Q: What is the target, and where does the antibody meet it?

A: It is a DUF3263 domain-containing protein from Nocardiaceae, or possibly one domain of it. The site combines helical surface with neighbouring loops. All structures and binding outcomes here come from computer prediction, not measurement.

Q: These are the sequences, numbered sequentially along each chain rather than by an antibody scheme.

Target: MLEFAVRWCPYGGGEPGDILVEFGLTDQDYFTRLSTLLTTRSLATGLDEATLAALRATCQHRLASAYAPR

Starting antibody Fv: VH: QVQLPESGPRLVKPSETLSLTCSVSGESINSGYYWWTWIRQHPGKGLEWIGNISTKGITVYSPSLKTRLTISIDTSKNQFYLRLNSATAADTAVYYCARDRFSRSGSRIHPEGMDVWGQGTTVTVSS VL: DIVMTQSPLSLPVTPGEPASISCRSSQSLVRSKGKNYLDWYLQKPGQSPQLLIYLASNRASGVPDRFSGSGSGTYFTLKISRVEAEDVGVYYCMQSIQLTHTFGQGTKVEIK

Co-folded model of the target and the binder:
Amino acid sequence: MLEFAVRWCPYGGGEPGDILVEFGLTDQDYFTRLSTLLTTRSLATGLDEATLAALRATCQHRLASAYAPR
Amino acid sequence: QVQLPESGPRLVKPSETLSLTCSVSGESINSGYYWWTWIRQHPGKGLEWIGNISTKGITVYSPSLKTRLTISIDTSKNQFYLRLNSATAADTAVYYCARDRFSRSGSRIHPEGMDVWGQGTTVTVSS
Amino acid sequence: DIVMTQSPLSLPVTPGEPASISCRSSQSLVRSKGKNYLDWYLQKPGQSPQLLIYLASNRASGVPDRFSGSGSGTYFTLKISRVEAEDVGVYYCMQSIQLTHTFGQGTKVEIK
Repeated sequence: MLEFAVRWCPYGGGEPGDILVEFGLTDQDYFTRLSTLLTTRSLATGLDEATLAALRATCQHRLASAYAPR
Repeated sequence: QVQLPESGPRLVKPSETLSLTCSVSGESINSGYYWWTWIRQHPGKGLEWIGNISTKGITVYSPSLKTRLTISIDTSKNQFYLRLNSATAADTAVYYCARDRFSRSGSRIHPEGMDVWGQGTTVTVSS
Repeated sequence: DIVMTQSPLSLPVTPGEPASISCRSSQSLVRSKGKNYLDWYLQKPGQSPQLLIYLASNRASGVPDRFSGSGSGTYFTLKISRVEAEDVGVYYCMQSIQLTHTFGQGTKVEIK
């Protein structure tokens, strides 16, 4: 999950179809799980705070988009 | 022809910052699915992967160096950089920059190897 | 981190004969799509490393047919069908399955 997120981060975080094929998850489920993974865990080894912030911003943006406003 | 010359001071005093530049010539640093990589090789030893950066500034660092390491990119100058703070004699090495080729196949962006390397620059950390 | 272990560390060769180098990883280098994230590099004396093989078995551009890569999971092999004098140097495997890549310790190939 983390490797996929880092490699797709420069390009918007991954296409919905690619996320479904890779993980069997909807956008909402994937970015929710990714957001949880990014909370201060040693699993993010090798990532600096600026990169973690960029990944969290991507999650926030994609989750906001999944909740379409009226 | 794509070339990746490394440059910077060849002698660094202990506790100072080791700073190197990789200049990309023959193509735009902002092209393709490339990650721009630093590798080093201590005298008489093997290769050590240091870290890389995407054109959008996403960075990955070797855990052993992460606390002292900064990799940055300037696409307008077609360059990327290595800064290693608090240098010690253990940082004496030949430093290489490399282009790490990625491609999209199916649902993933795949690493396809570091297909272009610089000539290497020797940095000595000594008083 | 994934530890990459090469064997042998030193390989004396006779030109015209085959050579084989192995690389073992402490964890599987396969993801669900079957790709093996393992590269091979050659560093000739006094030169920068050069890519030989990527994704376990694909020859990089300009690499002669005598070089081939095989293996899956945790065990990989680089073969040279007929060694030439220009093939001397240190061969490195590298895993690329993790964000943080790691090299093997190298195999020095030299003429007997």

Which target residues form the site?

A: The helices supply E3, F4, V6, R7, W8, C9, D18, V21, E22, F23, T51 and A54. The loops supply P10, Y11 and L43 through D48.

Q: Suppose the first round swaps in heavy-chain I109L and light-chain K33Y. Would that be an upgrade for binding?

A: No, a predicted downgrade. I109, in CDR-H3, rests against target R7, W8 and Y11, while K33, in CDR-L1, grazes target V21 and E22. The variant has no reliable placement, and the replacements cannot be judged separately here.

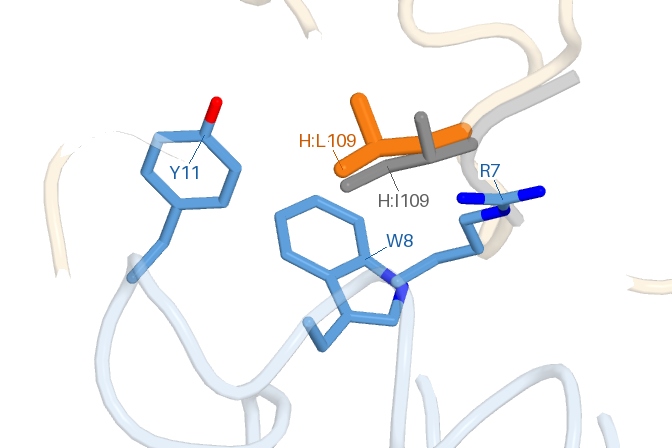
Heavy-chain I109L near target R7, W8 and Y11, with the old side chain gray, the new one orange and target residues blue. Dashes in these pictures mark polar contacts in a single prediction; the text counts only contacts that most of the models share.

Q: Does heavy-chain S54I render the starting antibody less effective at binding?

A: Yes, it is predicted to be far less effective. This CDR-H2 serine only brushes target P10, yet isoleucine leaves the complex uncertain. There may be little room for a larger side chain.

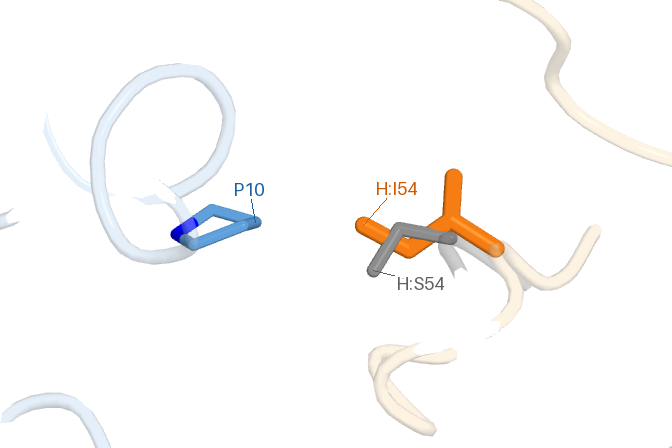
Heavy-chain S54I beside target P10.

Q: Is the interaction likely to be reinforced by heavy-chain S107Y?

A: No, it is likely to be badly undermined. S107, in CDR-H3, lies against target D18 and V21, and hydrogen-bonds to E22 and, through its backbone, to W8. No dependable arrangement emerges with tyrosine, whose ring probably cannot fit where serine does.

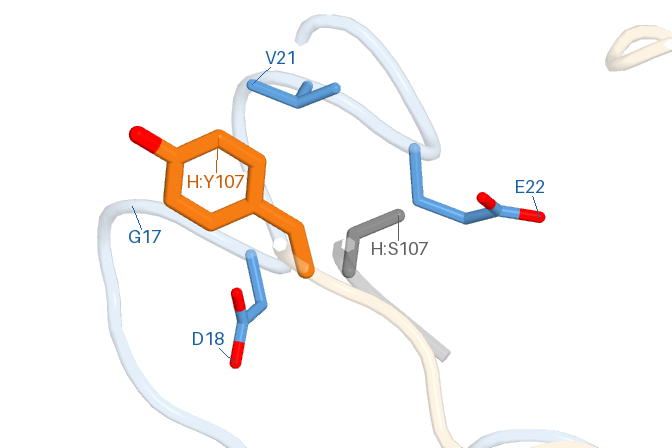
Heavy-chain S107Y with target G17, D18, V21 and E22.

Q: Would swapping in light-chain L99E be an upgrade?

A: No, a large predicted downgrade, with no trustworthy docking. L99, in CDR-L3, touches target E3 and V6. Glutamate plausibly gives up nonpolar contact with V6 while bringing negative charge close to E3.

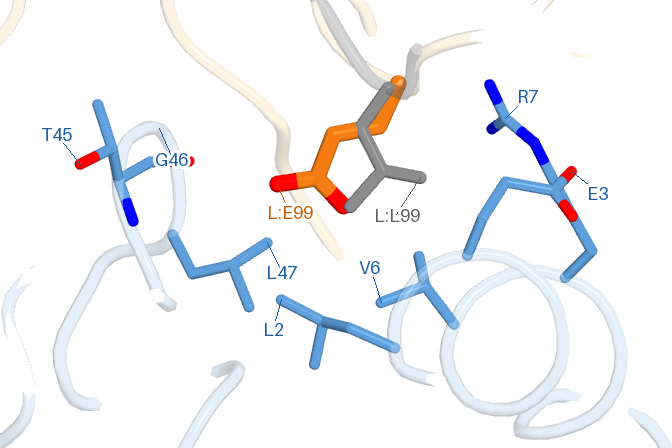
Light-chain L99E, laid onto the earlier design's pose, with target L2, E3, V6, R7, T45, G46 and L47.

Q: Does light-chain H101Y make the binder less effective?

A: No, more effective in the prediction, and it becomes the best design so far. Both residues at this CDR-L3 position only skim target R7, but light-chain L99 now reaches R7 too. The larger ring may help settle the loop against that arginine.

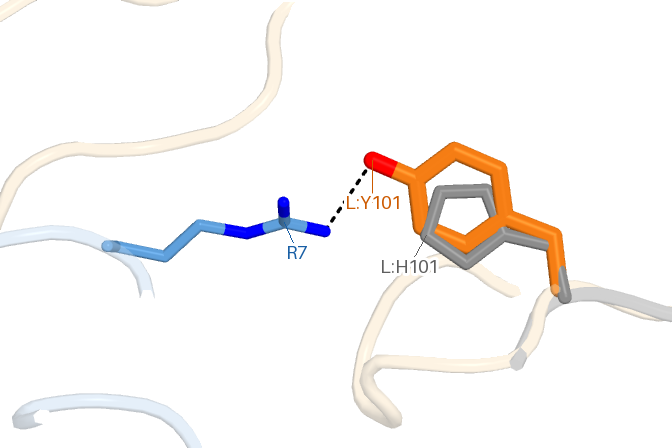
Light-chain H101Y beside target R7.

Q: Is heavy-chain S107L likely to reinforce the interaction in that design?

A: No, it is expected to undermine it severely. Leucine still touches target D18 and V21, but the hydrogen bonds to W8 and E22 disappear. Heavy-chain R108 also stops nestling against target F4 and E22, and heavy-chain I109 loses target R7. A small polar residue seems to keep this stretch of loop seated.

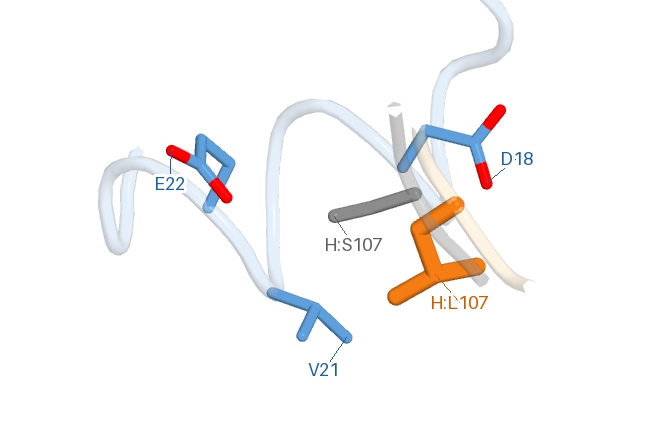
Heavy-chain S107L with target D18, V21 and E22.

Q: Suppose heavy-chain S54L goes in. Is that an upgrade?

A: No, a steep predicted downgrade. Serine's faint contact with target P10 gives way to an unresolved complex. Leucine branches farther from the backbone than isoleucine yet also does poorly, suggesting that bulk or lost polarity matters more than shape.

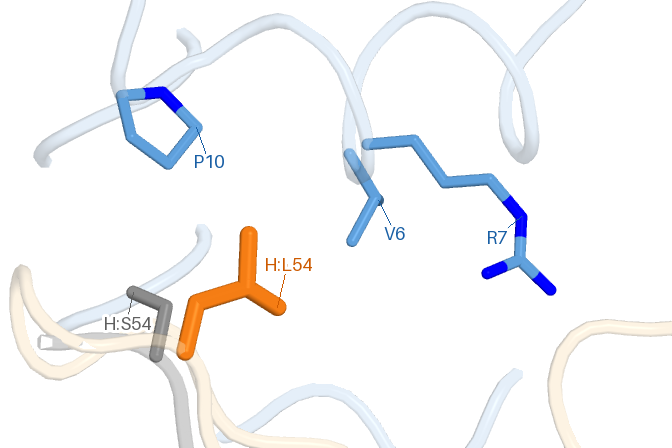
Heavy-chain S54L with target V6, R7 and P10.

Q: Do heavy-chain T59I and F102N together render the binder less effective?

A: Yes, less effective by prediction. In CDR-H2, isoleucine touches target D48 and keeps the backbone hydrogen bond to T51, but lacks the hydroxyl that bonded to both. In CDR-H3, asparagine hardly reaches target R7, which phenylalanine lay against. Heavy-chain W35 and light-chain L99 lose R7 as well. Either replacement could be responsible.

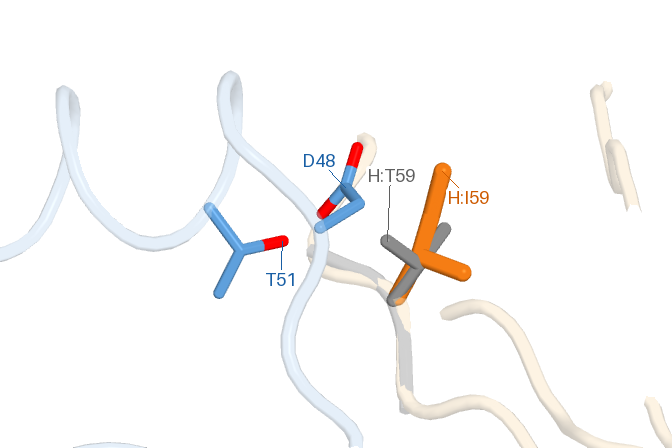
Heavy-chain T59I with target D48 and T51.

Q: Are heavy-chain R104G and S107G likely to reinforce the interaction?

A: No, they are likely to undermine it greatly, and the antibody cannot be placed with confidence. R104 leans on target W8 and forms a salt bridge with D18, while S107 bonds to target W8 and E22. Glycines remove both side chains and may also make CDR-H3 too flexible.

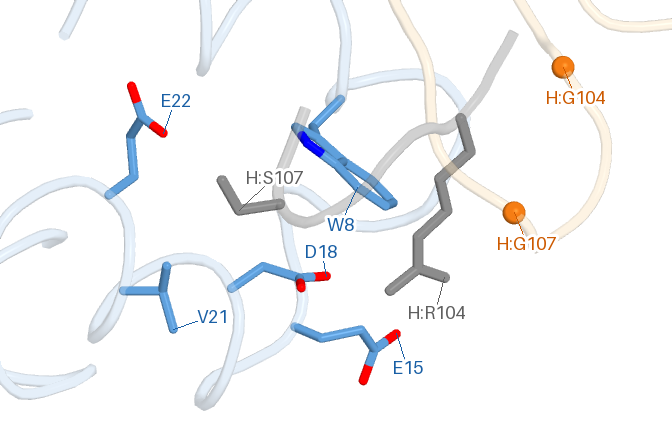
Heavy-chain R104G and S107G, laid onto the earlier design's pose, with target W8, E15, D18, V21 and E22.

Q: Would heavy-chain I109L on its own be an upgrade?

A: Yes, a predicted upgrade, which joins light-chain H101Y in the best design so far. Leucine meets the same target R7, W8 and Y11, so any better fit is an inference. This casts suspicion on light-chain K33Y in the first round, although that variant also lacked H101Y.

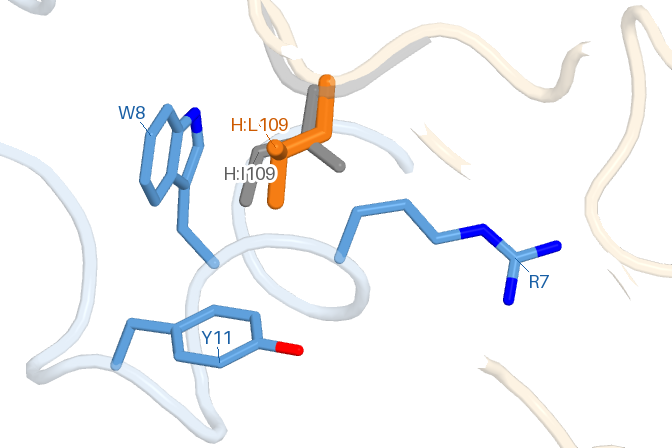
Heavy-chain I109L with target R7, W8 and Y11.

Q: Do heavy-chain G106M and L109R make the binder less effective?

A: Yes, far less effective in the model, with no convincing placement. G106, in CDR-H3, sits at the edge of target D18, where methionine adds bulk. Arginine at 109 would put positive charge near target R7, in leucine's place beside W8 and Y11. Either could be disruptive.

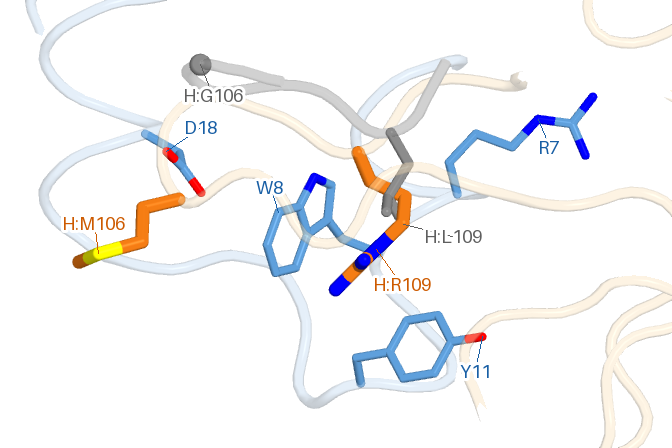
Heavy-chain G106M and L109R with target R7, W8, Y11 and D18.

Q: Is heavy-chain I58P likely to reinforce the interaction?

A: No, likely to undermine it. Both residues contact target C9 and P10, so the contacts do not explain the predicted decline. Proline may constrain the CDR-H2 backbone unfavourably.

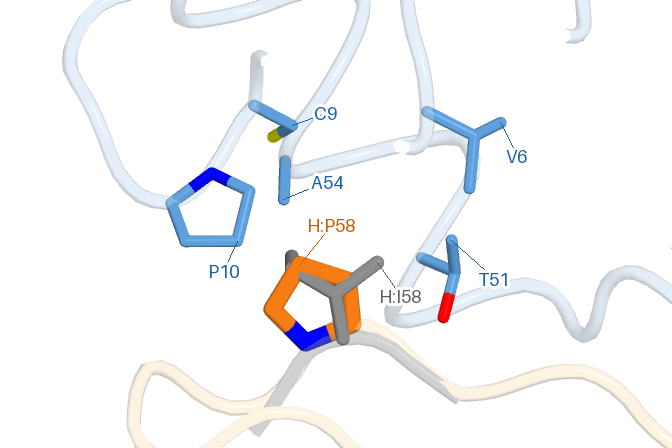
Heavy-chain I58P with target V6, C9, P10, T51 and A54.

Q: Suppose someone swaps in heavy-chain W35D and Y61L. Would binding get an upgrade?

A: No, a predicted downgrade. In CDR-H1, aspartate gains a salt bridge with target R7 but gives up tryptophan's contact with V6 and R7. In CDR-H2, leucine keeps the backbone hydrogen bond with target G46 but loses tyrosine's contact and hydrogen bond with D48. Heavy-chain K66 also slips off G46. The new salt bridge apparently cannot offset the combined losses.

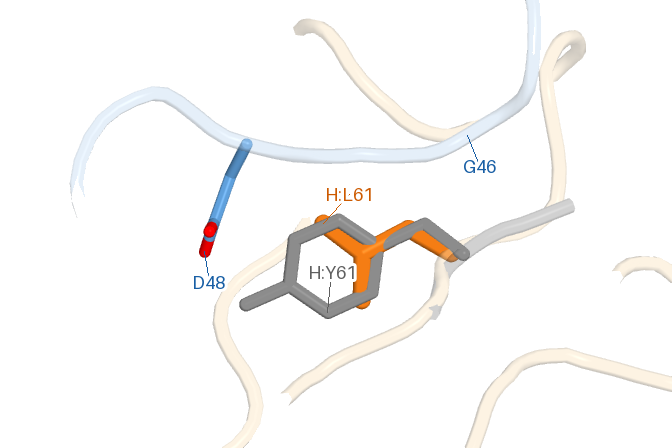
Heavy-chain Y61L with target G46 and D48.

Q: Do heavy-chain S54I and T59H render the binder less effective?

A: Yes, much less effective, according to the prediction. Position 54 touches target P10 before and after. Histidine keeps the hydrogen bond to target D48 and the backbone bond to T51, but loses the side-chain bond to T51. Heavy-chain V60 gains contact with target G46, while heavy-chain W35 loses R7, I58 loses P10 and Y61 loses its bond to D48. S54I does badly alone, so histidine's share is unclear.

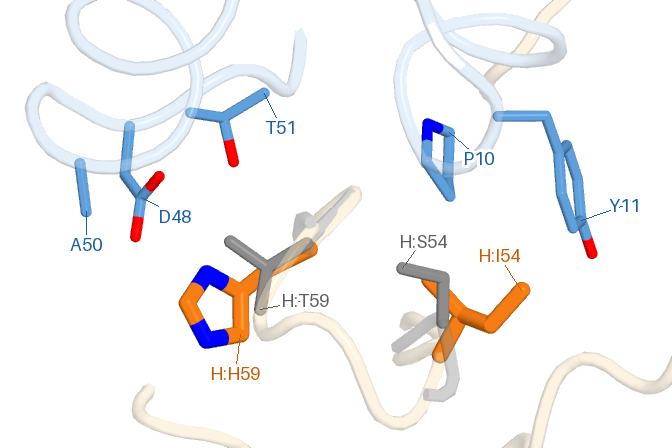
Heavy-chain S54I and T59H with target P10, Y11, D48, A50 and T51.

Q: Is the interaction likely to be reinforced by heavy-chain Y33V and R104K?

A: Yes, likely reinforced, and both enter the best design so far. Valine, in CDR-H1, preserves tyrosine's contact with target Y11. Lysine, like arginine, rests on target W8 and pairs with D18. Smaller side chains evidently can fill these roles, but the contacts reveal neither why the prediction improves nor which replacement helps.

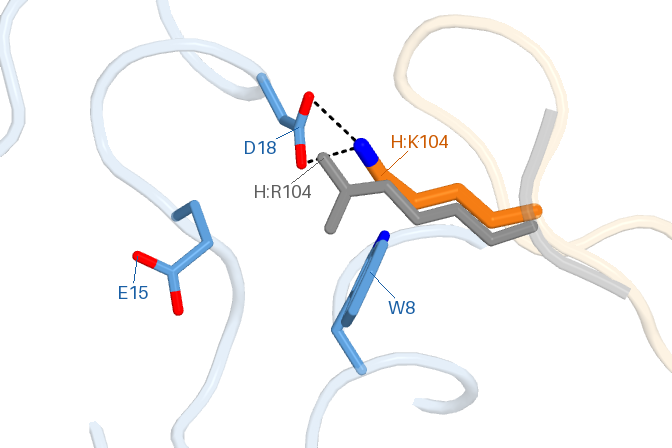
Heavy-chain R104K with target W8, E15 and D18.

Q: Would swapping in heavy-chain L109K be an upgrade?

A: No, a major predicted downgrade. Lysine still reaches target R7, W8 and Y11, but heavy-chain V33 loses Y11. A positive charge is probably unwelcome beside R7, even when the contacts look similar.

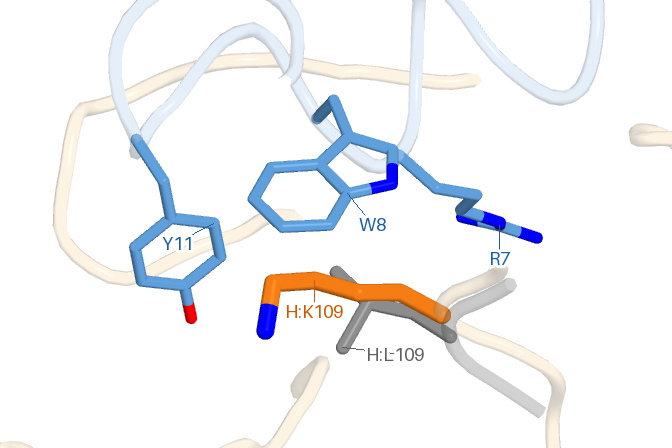
Heavy-chain L109K with target R7, W8 and Y11.

Q: Do heavy-chain L109I and light-chain T100L make the binder less effective?

A: Yes, it is modelled as less effective. Isoleucine retains target R7, W8 and Y11. In CDR-L3, threonine grazes target T45 and G46, and leucine only T45. Light-chain L99 gains target L2, but heavy-chain K104 loses its salt bridge with D18, S107 its backbone bond to W8, and R108 its contact with F4. This fits the earlier preference for leucine at 109, though T100L may contribute.

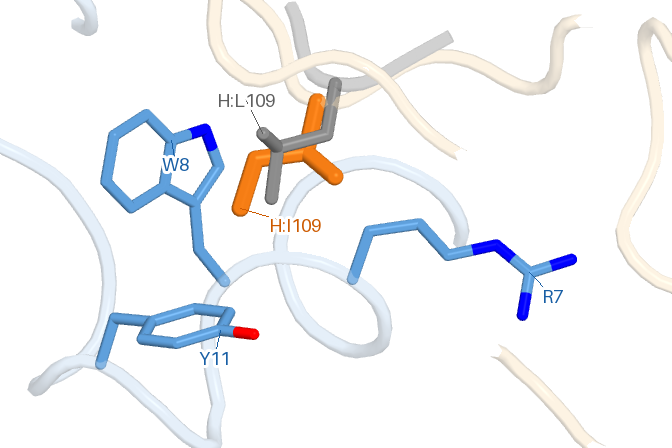
Heavy-chain L109I with target R7, W8 and Y11.

Q: Is heavy-chain L109G likely to reinforce the interaction?

A: No, it is likely to undermine it sharply, leaving no credible bound arrangement. Glycine offers no side chain to target R7, W8 and Y11, which suggests this spot needs filling as well as neutrality.

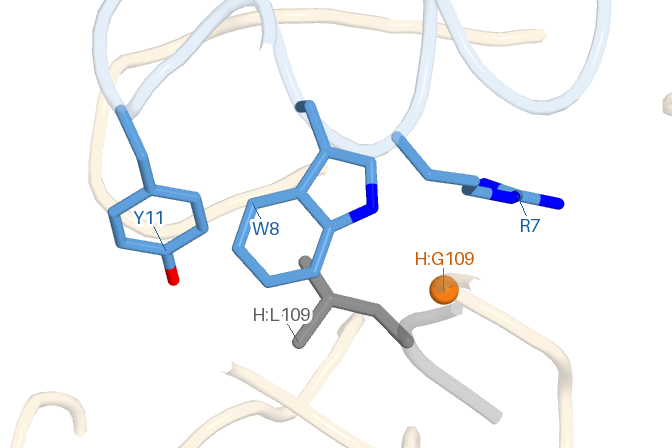
Heavy-chain L109G with target R7, W8 and Y11.

Q: Which design is best overall?

A: The one carrying heavy-chain Y33V, R104K and I109L with light-chain H101Y. It is predicted to bind far better than the start, with moderate confidence in its interface. In this model, light-chain Y101 hydrogen-bonds to target R7.

Final antibody Fv: VH: QVQLPESGPRLVKPSETLSLTCSVSGESINSGVYWWTWIRQHPGKGLEWIGNISTKGITVYSPSLKTRLTISIDTSKNQFYLRLNSATAADTAVYYCARDRFSKSGSRLHPEGMDVWGQGTTVTVSS VL: DIVMTQSPLSLPVTPGEPASISCRSSQSLVRSKGKNYLDWYLQKPGQSPQLLIYLASNRASGVPDRFSGSGSGTYFTLKISRVEAEDVGVYYCMQSIQLTYTFGQGTKVEIK

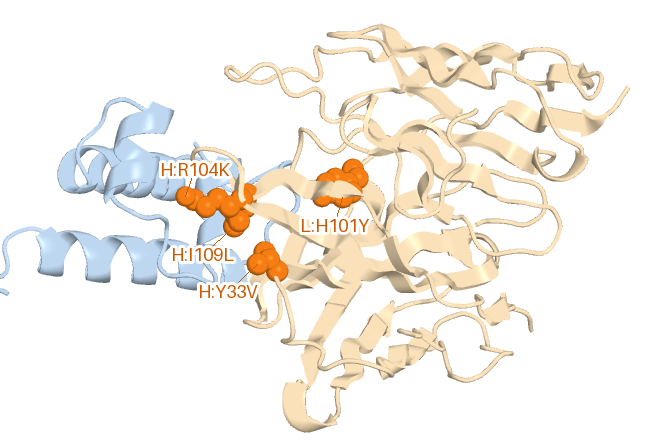
The final complex, with the target pale blue, the binder pale orange and side chains that differ from the start as orange spheres.

Q: What does this target want from a binder?

A: The predictions favor aromatic and nonpolar side chains around target V6, R7, W8 and Y11: leucine at heavy-chain 109, supported by heavy-chain V33, W35 and F102 and light-chain L99 and Y101.

The target's acidic residues suit positive or polar partners. Heavy-chain K104 pairs with D18, heavy-chain R108 with E3 and E22, and light-chain R31 with E3, while the small heavy-chain S107 bonds to E22 and W8. Elsewhere, heavy-chain I58 covers target C9 and P10, and heavy-chain T59, Y61 and K66 hold target G46 through D48 and T51 with hydrogen bonds.

The predictions disfavor bulky replacements for heavy-chain S54 and S107, positive charge or glycine at heavy-chain 109, proline at heavy-chain 58 and glutamate at light-chain 99. The replacements they favor preserve the existing contacts.